Swapping side chains in a nanobody against a Clp ATPase domain

The target is the Clp ATPase C-terminal domain-containing protein from Leptotrichia wadei: MIEFSHLNKKDLSQIVDLMLIEVNKTLSKKEIDLAVSDAAKEFLTEEGYDGVMGVRPLRRVIEQQIRNNVTDFHLENLDAKHLIADLEDGVLVIKEKS

The starting nanobody, numbered sequentially along its chain, is: QVQLQESGGGLVQAGGSLRLSCAASGNNIVAIAMGWYRQAPGKEREFVASISLSRSTNYADSVKGRFTISRDNAKNTVYLQMNSLKPEDTAVYYCAVEALHLDDFGDEEYYWGQGTQVTVSS

Computed backbone of the complex, before any changes:
């Protein structure tokens, strides 16, 4: 069994960046781009961290908080192309980037 | 699906230096941690050094100050610079990689290299 050090928040932040690039590749096929605020990224990093489970919760958090919410927003706002994920009152929200 | 290519071992005199390399390749993977273990004949495999994606390092006490681990994230390659080598460092050195596949929801996967012999003569 490999026993490396636990990933720290800096490692998780870099993994979040890589996962968001994958999300944006999918969105670009619909001519949509998604920015993620620093606050939203910190939220994703903290919600996705589990000292026991490693990065496994992060994948679920990205699916639930990003992919599903962008899909829902897009269905209600078909003309919005430049989106941002932001943190408002402890809840991640998708909105059109001003 | 991750393949590891190791190099850099050999025979060296005590006090000498060697540099080990290990390159990880695969589709849509990130090496979230990379490192080295070693195994001397008749002993259990032991941790030597590791480096995380953000380059946070960890070393076994027996190699601190003599070995330096580094990585090139563009090439998914880890390096172990081994200085001031001692006969006690003689072992097969195994590259170890913890990989994450970015395009599926699978768990982290762990990969071992074939091993590289390092022999330090007195």
């Amino acid at each position: 069994m490999i026993e490396f050090s636990h990933l720290n928040k800096k490692d998780l932040s870099q993994i979040v960046d890589l996962m968001l690039i994958e999300v944006n590749k999918t969105l670009s096929k619909k001519e949509i781009d998604l920015a993620v605020s620093d606050a939203a990224k910190e939220f994703l990093t903290e919600e996705g961290y589990d000292g026991v489970m490693g990065v496994r919760p992060l994948r679920r958090v990205i699916e639930q908080q990003i992919r599903n919410n962008v899909t829902d927003f897009h269905l209600e706002n078909l003309d919005a192309k430049h989106l941002i994920a932001d943190l408002e009152d402890g809840v991640l929200v998708i909105k059109e980037k001003s | 699906q991750v393949q590891l290519q190791e190099s850099g071992g050999g025979l060296v005199q005590a006090g000498g230096s060697l540099r080990l390399s290990c390159a990880a390749s695969g589709n849509n993977i990130v090496a979230i941690a990379m490192g080295w273990y070693r195994q001397a004949p008749g002993k259990e495999r032991e941790f030597v050094a590791s480096i995380s994606l953000s380059r946070s390092t960890n070393y076994a006490d027996s190699v601190k100050g003599r070995f330096t681990i580094s990585r090139d994230n563009a090439k998914n390659t880890v390096y172990l610079q081994m200085n001031s080598l001692k006969p006690e460092d003689t072992a097969v050195y195994y590259c170890a990689v913890e990989a994450l596949h970015l395009d599926d929801f699978g768990d982290e996967e762990y990969y071992w290299g074939q091993g590289t012999q390092v022999t330090v003569s007195s």

All structures and effects on binding here are computed predictions, not measurements.

1. Could you say whether leucine in place of Ile32, with proline in place of Ser54, is favourable for binding? No, it is predicted to be very unfavourable. In the parent sequence, the best design so far, Ile32 in the CDR1 loop rests against the target's Leu7 and Ile15. Ser54 in CDR2 lies against the target's Lys10 and hydrogen-bonds to its Asp11 through both side chain and backbone. The variant has no reliable pose. Proline lacks both a hydroxyl and a backbone NH, which may explain the loss, though leucine's different branching could contribute.

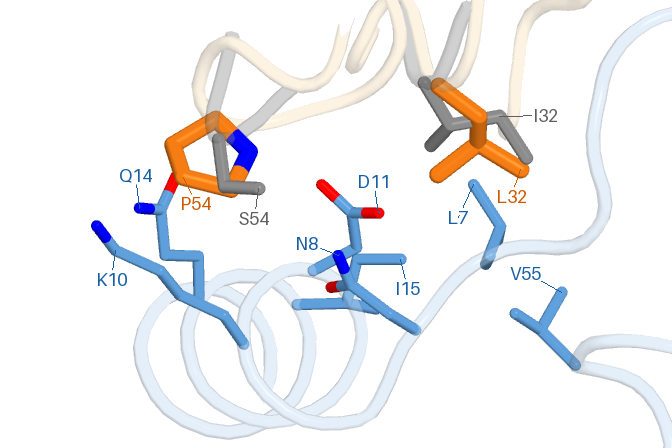
Proline at 54 and leucine at 32, overlaid on the parent's pose near the target's Leu7, Asp11 and Ile15, with old side chains gray, new ones orange and target residues blue. The close-ups each come from a single predicted structure, whose polar contacts are dashed; a bond that most other predictions lack is treated as absent in the text.

2. Is the variant with tyrosine in place of Asn28 and tryptophan in place of Ala33 a stronger binder? No, it is predicted to be weaker. In the parent's CDR1, Asn28 only grazes the target's Glu22, while Ala33 sits against its Phe4. The variant cannot be placed with confidence. Tryptophan may be too bulky for a spot that a methyl group fills, but the two swaps cannot be separated.

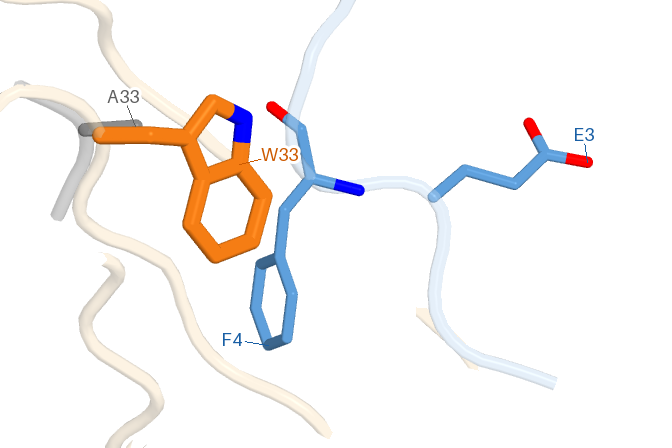
Tryptophan in place of Ala33, beside the target's Glu3 and Phe4.

3. Is it a downgrade to put proline in place of His101, isoleucine in place of Glu108 and aspartate in place of Tyr110? No, the prediction is essentially a lateral move. Among these CDR3 residues, Pro101 keeps histidine's backbone hydrogen bond to the target's Arg59. Ile108 still touches the target's Val55 but gives up glutamate's hydrogen bond to that backbone. Asp110 stays against the target's Ile2 and adds a backbone bond there, and the binder's Glu98 also reaches Ile2. Gains and losses may cancel, and the parent sequence stays.

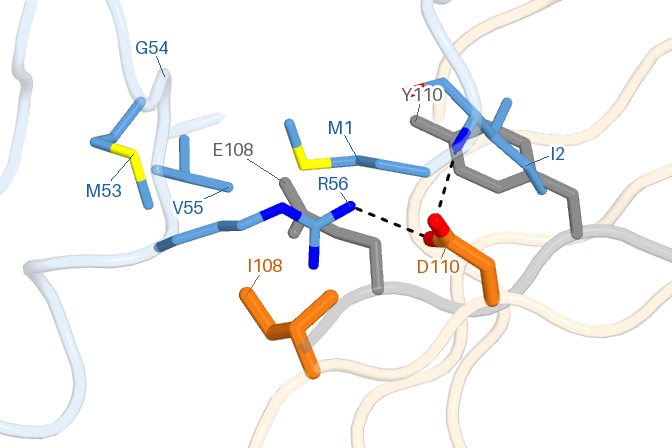
Isoleucine at 108 and aspartate at 110, with the target's Ile2, Val55 and Arg56.

4. Is binding up, down or flat with serine in place of Ile32, glutamate in place of Ser54 and tyrosine in place of Phe105? Far down, by prediction. No dependable pose emerges. Serine offers little of the greasy surface that Ile32 presents to the target's Leu7 and Ile15, and glutamate brings a negative charge toward the target's Asp11. Either could be costly. The effect of tyrosine, where CDR3's Phe105 lies against the target's Glu63, is unknown.

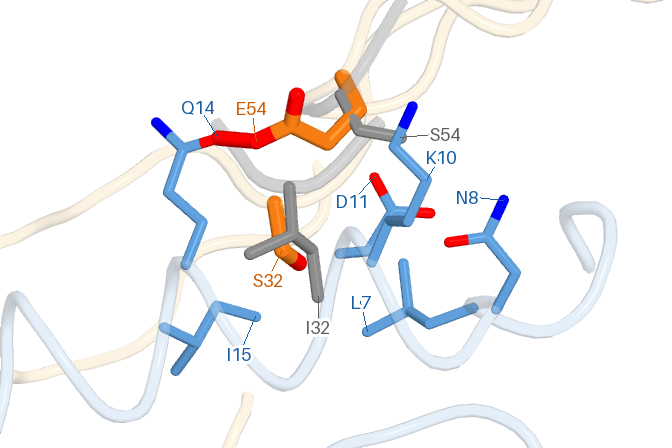
Glutamate at 54 and serine at 32, near the target's Leu7, Lys10, Asp11 and Ile15.

5. Are aspartate in place of Asn28, phenylalanine in place of His101 and glycine in place of Asp107 positive, negative or null for predicted affinity? Null, most likely. Positions 28 and 101 end up without steady target contact, so the backbone bond from 101 to the target's Arg59 goes. Gly107 merely brushes Arg59, whereas Asp107 forms a salt bridge with the target's Arg56. The binder's Ala96 also leaves the target's Ile2. These contacts seem dispensable here, but nothing is gained and the swaps are dropped.

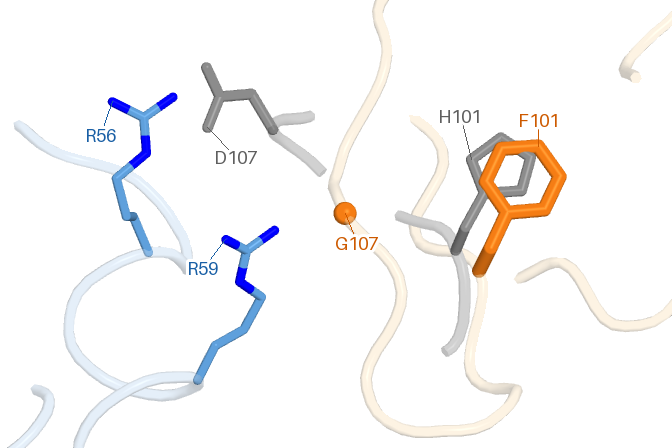
Phenylalanine at 101 and glycine at 107, with the target's Arg56 and Arg59.

6. Do aspartate in place of Ser52, threonine in place of Leu53 and isoleucine in place of Tyr111 make a gain, a loss or a neutral change? A large predicted loss. In the parent's CDR2, Ser52's side chain and Leu53's backbone both hydrogen-bond to the target's Asp11, and Leu53 leans on its Gln14. Tyr111 in CDR3 hardly reaches the target's Ile2. The variant's pose is too uncertain to read, but replacing a hydroxyl with a carboxylate that would repel Asp11 is a plausible cause.

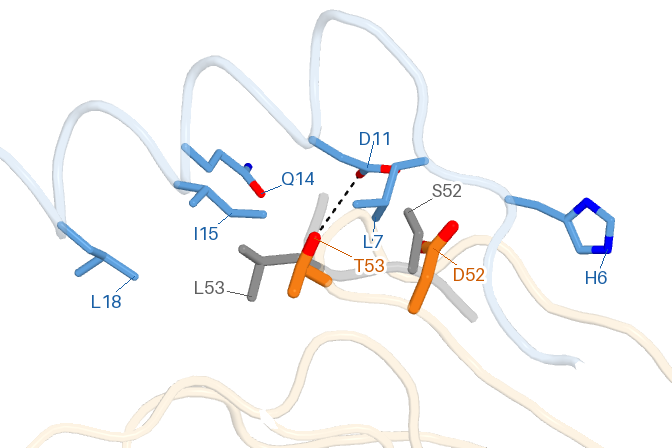
Aspartate at 52 and threonine at 53, near the target's Asp11 and Gln14.

7. Would leucine in place of Ser54, tryptophan in place of Ala96 and phenylalanine in place of Tyr110 be favourable? No, the prediction is unfavourable. Again there is no trustworthy pose. Leucine cannot supply serine's side-chain bond to the target's Asp11, and tryptophan may crowd the target's Ile2 and Phe4, where CDR3's Ala96 fits. Phenylalanine only removes a hydroxyl from the ring lying on Ile2, so it looks the mildest swap.

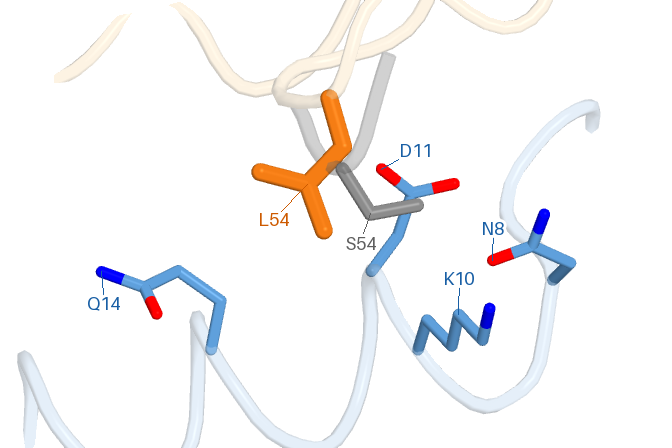
Leucine in place of Ser54, near the target's Asn8, Lys10 and Asp11.

8. Does the nanobody bind more strongly with glutamate in place of Asn58, glutamate in place of Asp104 and asparagine in place of Tyr110? Yes, it is predicted to be stronger. In CDR2, Glu58 hydrogen-bonds to the target's Ser5, which asparagine only skims. In CDR3, Glu104 keeps the backbone bond to the target's Arg59 and forms a salt bridge with its Arg67, despite nearing the like-charged Glu63. Asn110 still rests on the target's Ile2. Glutamate's longer reach may help at both 58 and 104, though no swap is tested alone. All three enter the parent sequence.

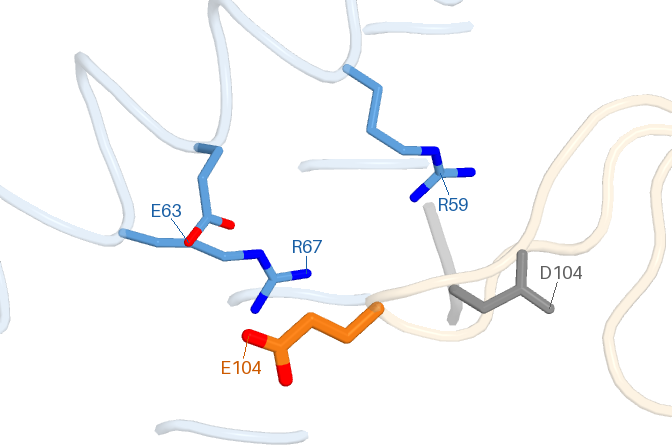
Glutamate in place of Asp104, with the old binder overlaid on the new pose beside the target's Arg59, Glu63 and Arg67.

9. Should tyrosine in place of Met34, with lysine in place of Asp103, count as a downgrade? Yes, a large predicted downgrade. Position 34 in CDR1 scarcely meets the target's Phe4 either way. Asp103 in CDR3 sits near the target's Glu22, so lysine looks attractive, but it makes only glancing contact and the backbone bond to the target's Arg59 disappears. The binder's Asn28, Ala96 and Glu108 lose contacts with the target's Glu22, Phe4 and Val55 respectively, while its Glu98 gains Phe4 and its Leu100 gains Met19. This rearrangement may outweigh any relief from charge repulsion.

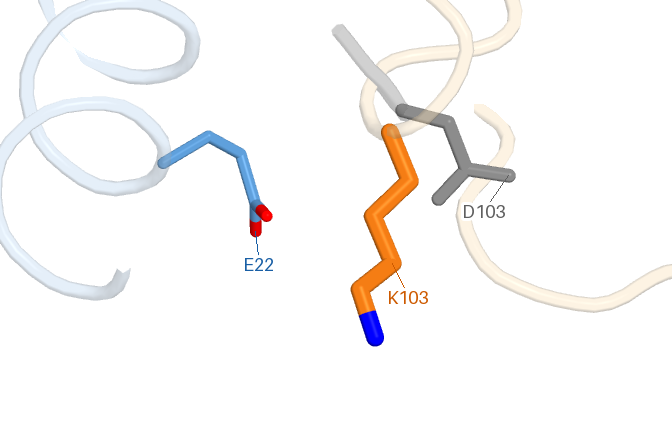
Lysine in place of Asp103, beside the target's Glu22.

10. Up, down or flat: where does binding go with arginine in place of Leu102 and leucine in place of Gly106? Sharply down in the prediction. In CDR3, Leu102 lies on the target's Leu18, whereas arginine barely reaches Leu18 or Glu22. Leu106 trades glycine's backbone bond to the target's Arg59 for packing on its Leu18, Met19 and Glu22. The binder's Phe105 and Asp107 take up Arg59 as His101 lets go, while its Asn28 loses Glu22 and its Ser54 packs less on Asp11. Losing the hydrophobic residue at 102 may be the cost, but this pair cannot settle that.

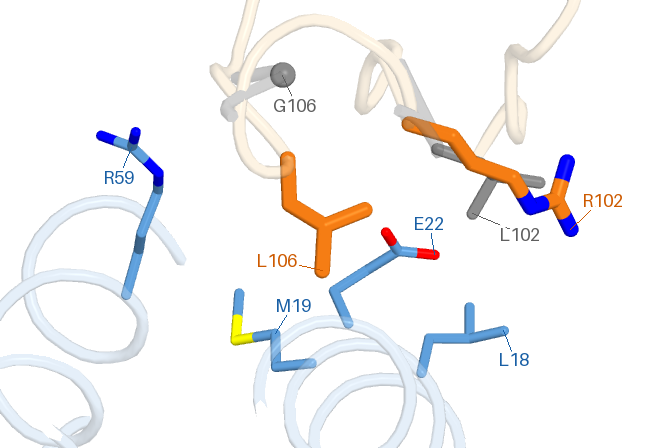
Leucine at 106 and arginine at 102, with the old binder overlaid on the new pose near the target's Leu18, Met19, Glu22 and Arg59.

11. How do asparagine in place of Ser54 and tyrosine in place of Gly106 rate for predicted affinity? Strongly negative, most likely. No convincing pose remains to show what becomes of their bonds to the target's Asp11 and Arg59. Asparagine can donate hydrogen bonds, yet it joins proline, glutamate and leucine in faring poorly at 54. Serine's small hydroxyl may fit especially well, although each replacement comes with other swaps, here a bulky ring.

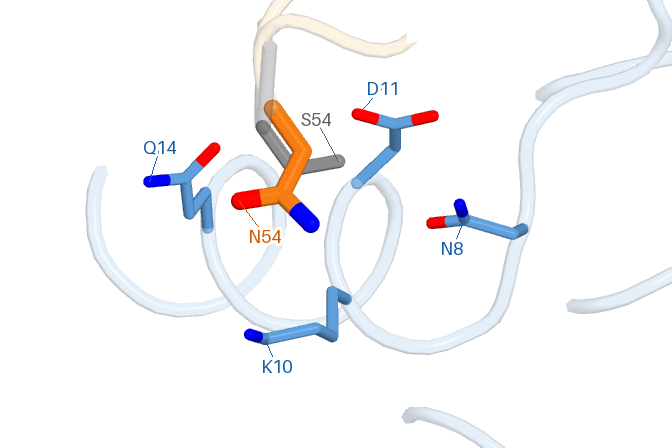
Asparagine in place of Ser54, near the target's Asn8, Lys10 and Asp11.

12. Gain, loss or neutral: which describes glycine in place of Ala33, valine in place of Ala99 and arginine in place of Leu102? A heavy predicted loss. The variant has no settled pose. Glycine removes the methyl group touching the target's Phe4, and arginine again displaces the leucine on its Leu18. Ala99 in CDR3 has no steady target contact, so any effect of valine may come through loop shape.

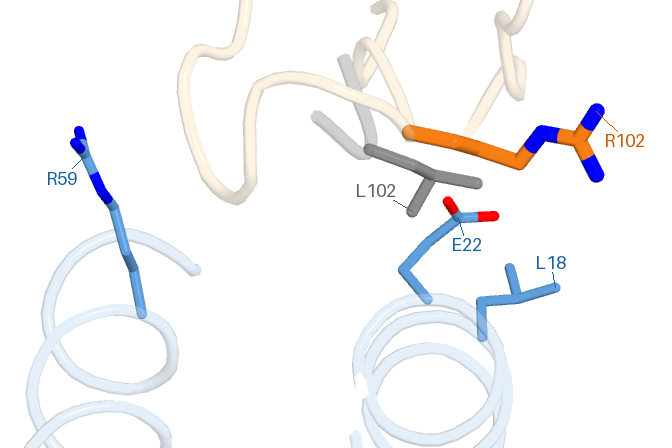
Arginine in place of Leu102, near the target's Leu18, Glu22 and Arg59.

13. Could you say whether leucine in place of Gly106, with isoleucine in place of Glu108, is favourable? Yes, it is predicted to be favourable. Both give up hydrogen bonds, to the target's Arg59 and Val55 respectively. Instead, Leu106 packs against the target's Met19 and Glu22, and Ile108 against its Met19 and Val55. The binder's Leu100 gains Leu18, and its Glu98 gains Phe4 and a salt bridge with Arg56. The binder's Asn28, Phe47 and Ser54 shed contacts with Glu22, Phe4 and Asp11. Covering Met19 with two hydrophobic side chains plausibly pays for this. Both swaps have appeared without benefit in other combinations, so context seems to matter. Both join the parent sequence.

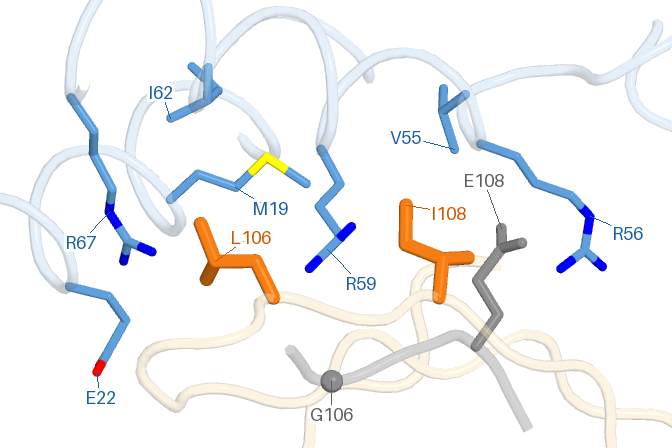
Leucine at 106 and isoleucine at 108, with the target's Met19, Glu22 and Val55.

14. Is the variant with glycine in place of Ala33 and arginine in place of Leu102 a stronger binder? No, it is expected to be weaker. Ala33 now has no steady contact, and glycine only grazes the target's Phe4. Arg102 keeps leucine's contact with the target's Glu22 and adds a salt bridge, but approaches its positive Lys25. That repulsion, or a more flexible CDR1, may offset the bridge. All three variants with Arg102 fall behind their parents.

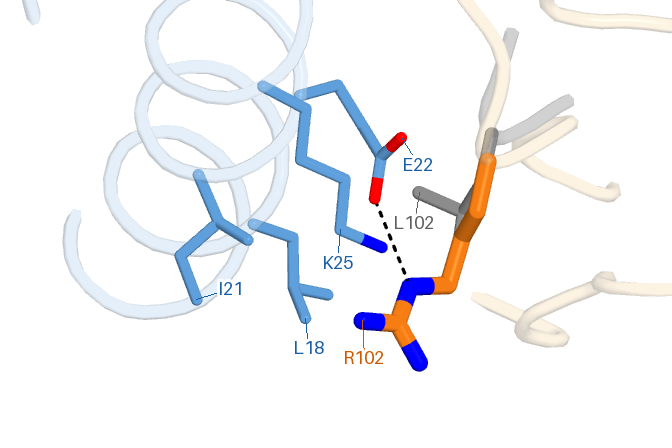
Arginine in place of Leu102, with the target's Glu22 and Lys25.

15. Is lysine in place of Ala96, with phenylalanine in place of Leu102, a downgrade? Yes, a steep one by prediction. Lys96 trades packing on the target's Ile2 for a hydrogen bond to its backbone and contact with Phe4. Phe102 extends beyond the target's Glu22 to its Leu18 and Ile21. These new contacts do not explain the fall, but the binder's Glu98 loses its salt bridge with the target's Arg56. As with tryptophan, a large residue at 96 may disturb its surroundings.

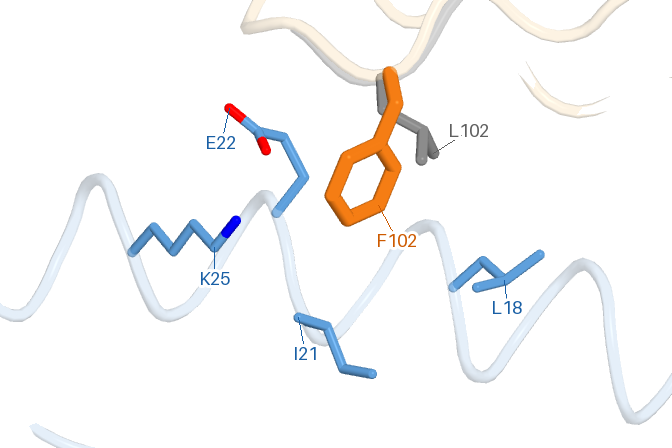
Phenylalanine in place of Leu102, near the target's Leu18, Ile21 and Glu22.

16. Is binding up, down or flat with leucine in place of Met34 and aspartate in place of Glu58? Flat, according to the prediction. Leu34 just brushes the target's Phe4, where methionine has no steady contact. Asp58 hydrogen-bonds to the target's His6 instead of its Ser5, apparently an even exchange. The parent sequence is kept.

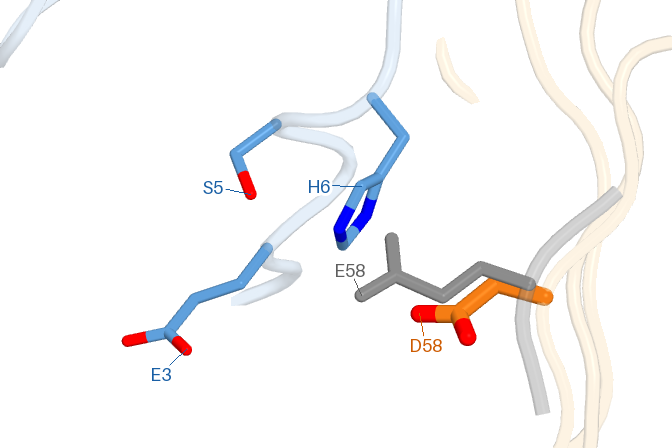
Aspartate in place of Glu58, beside the target's Ser5 and His6.

The best design is the one from trial 13, carrying Glu58, Glu104, Leu106, Ile108 and Asn110. It is predicted to bind far better than the start, with moderate confidence in the modelled interface.

Its sequence is: QVQLQESGGGLVQAGGSLRLSCAASGNNIVAIAMGWYRQAPGKEREFVASISLSRSTEYADSVKGRFTISRDNAKNTVYLQMNSLKPEDTAVYYCAVEALHLDEFLDIENYWGQGTQVTVSS

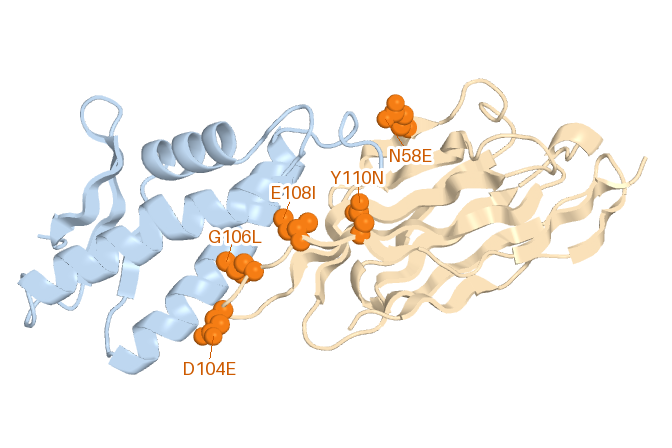
The final complex, with the target pale blue, the binder pale orange and side chains that differ from the start as orange spheres.

For this target, the predictions favor small hydroxyl side chains at binder positions 52 and 54, which join the backbone of 53 and 54 in holding the target's Asp11. They favor aliphatic residues along the same helix: Ile32 on the target's Ile15, Val30 and Leu100 on its Leu18, Leu102 on its Glu22, and Leu106 and Ile108 around its Met19. The target's N-terminal stretch suits a small Ala96, framework Tyr37 against Ile2 and Glu3, and either acidic residue at 58. In the final model, acidic Glu98 and Asp107 pair with the target's Arg56 and Arg59, Asn110 hydrogen-bonds to Arg56, and Glu104 holds Arg67 through a backbone bond rather than a salt bridge.

The predictions disfavor replacing Ile32, Ser52 or Ser54, adding bulk at 33 or 96, and aiming positive charges from 102 or 103 at the target's Glu22. Because every trial combines swaps, these are patterns rather than verdicts on single residues.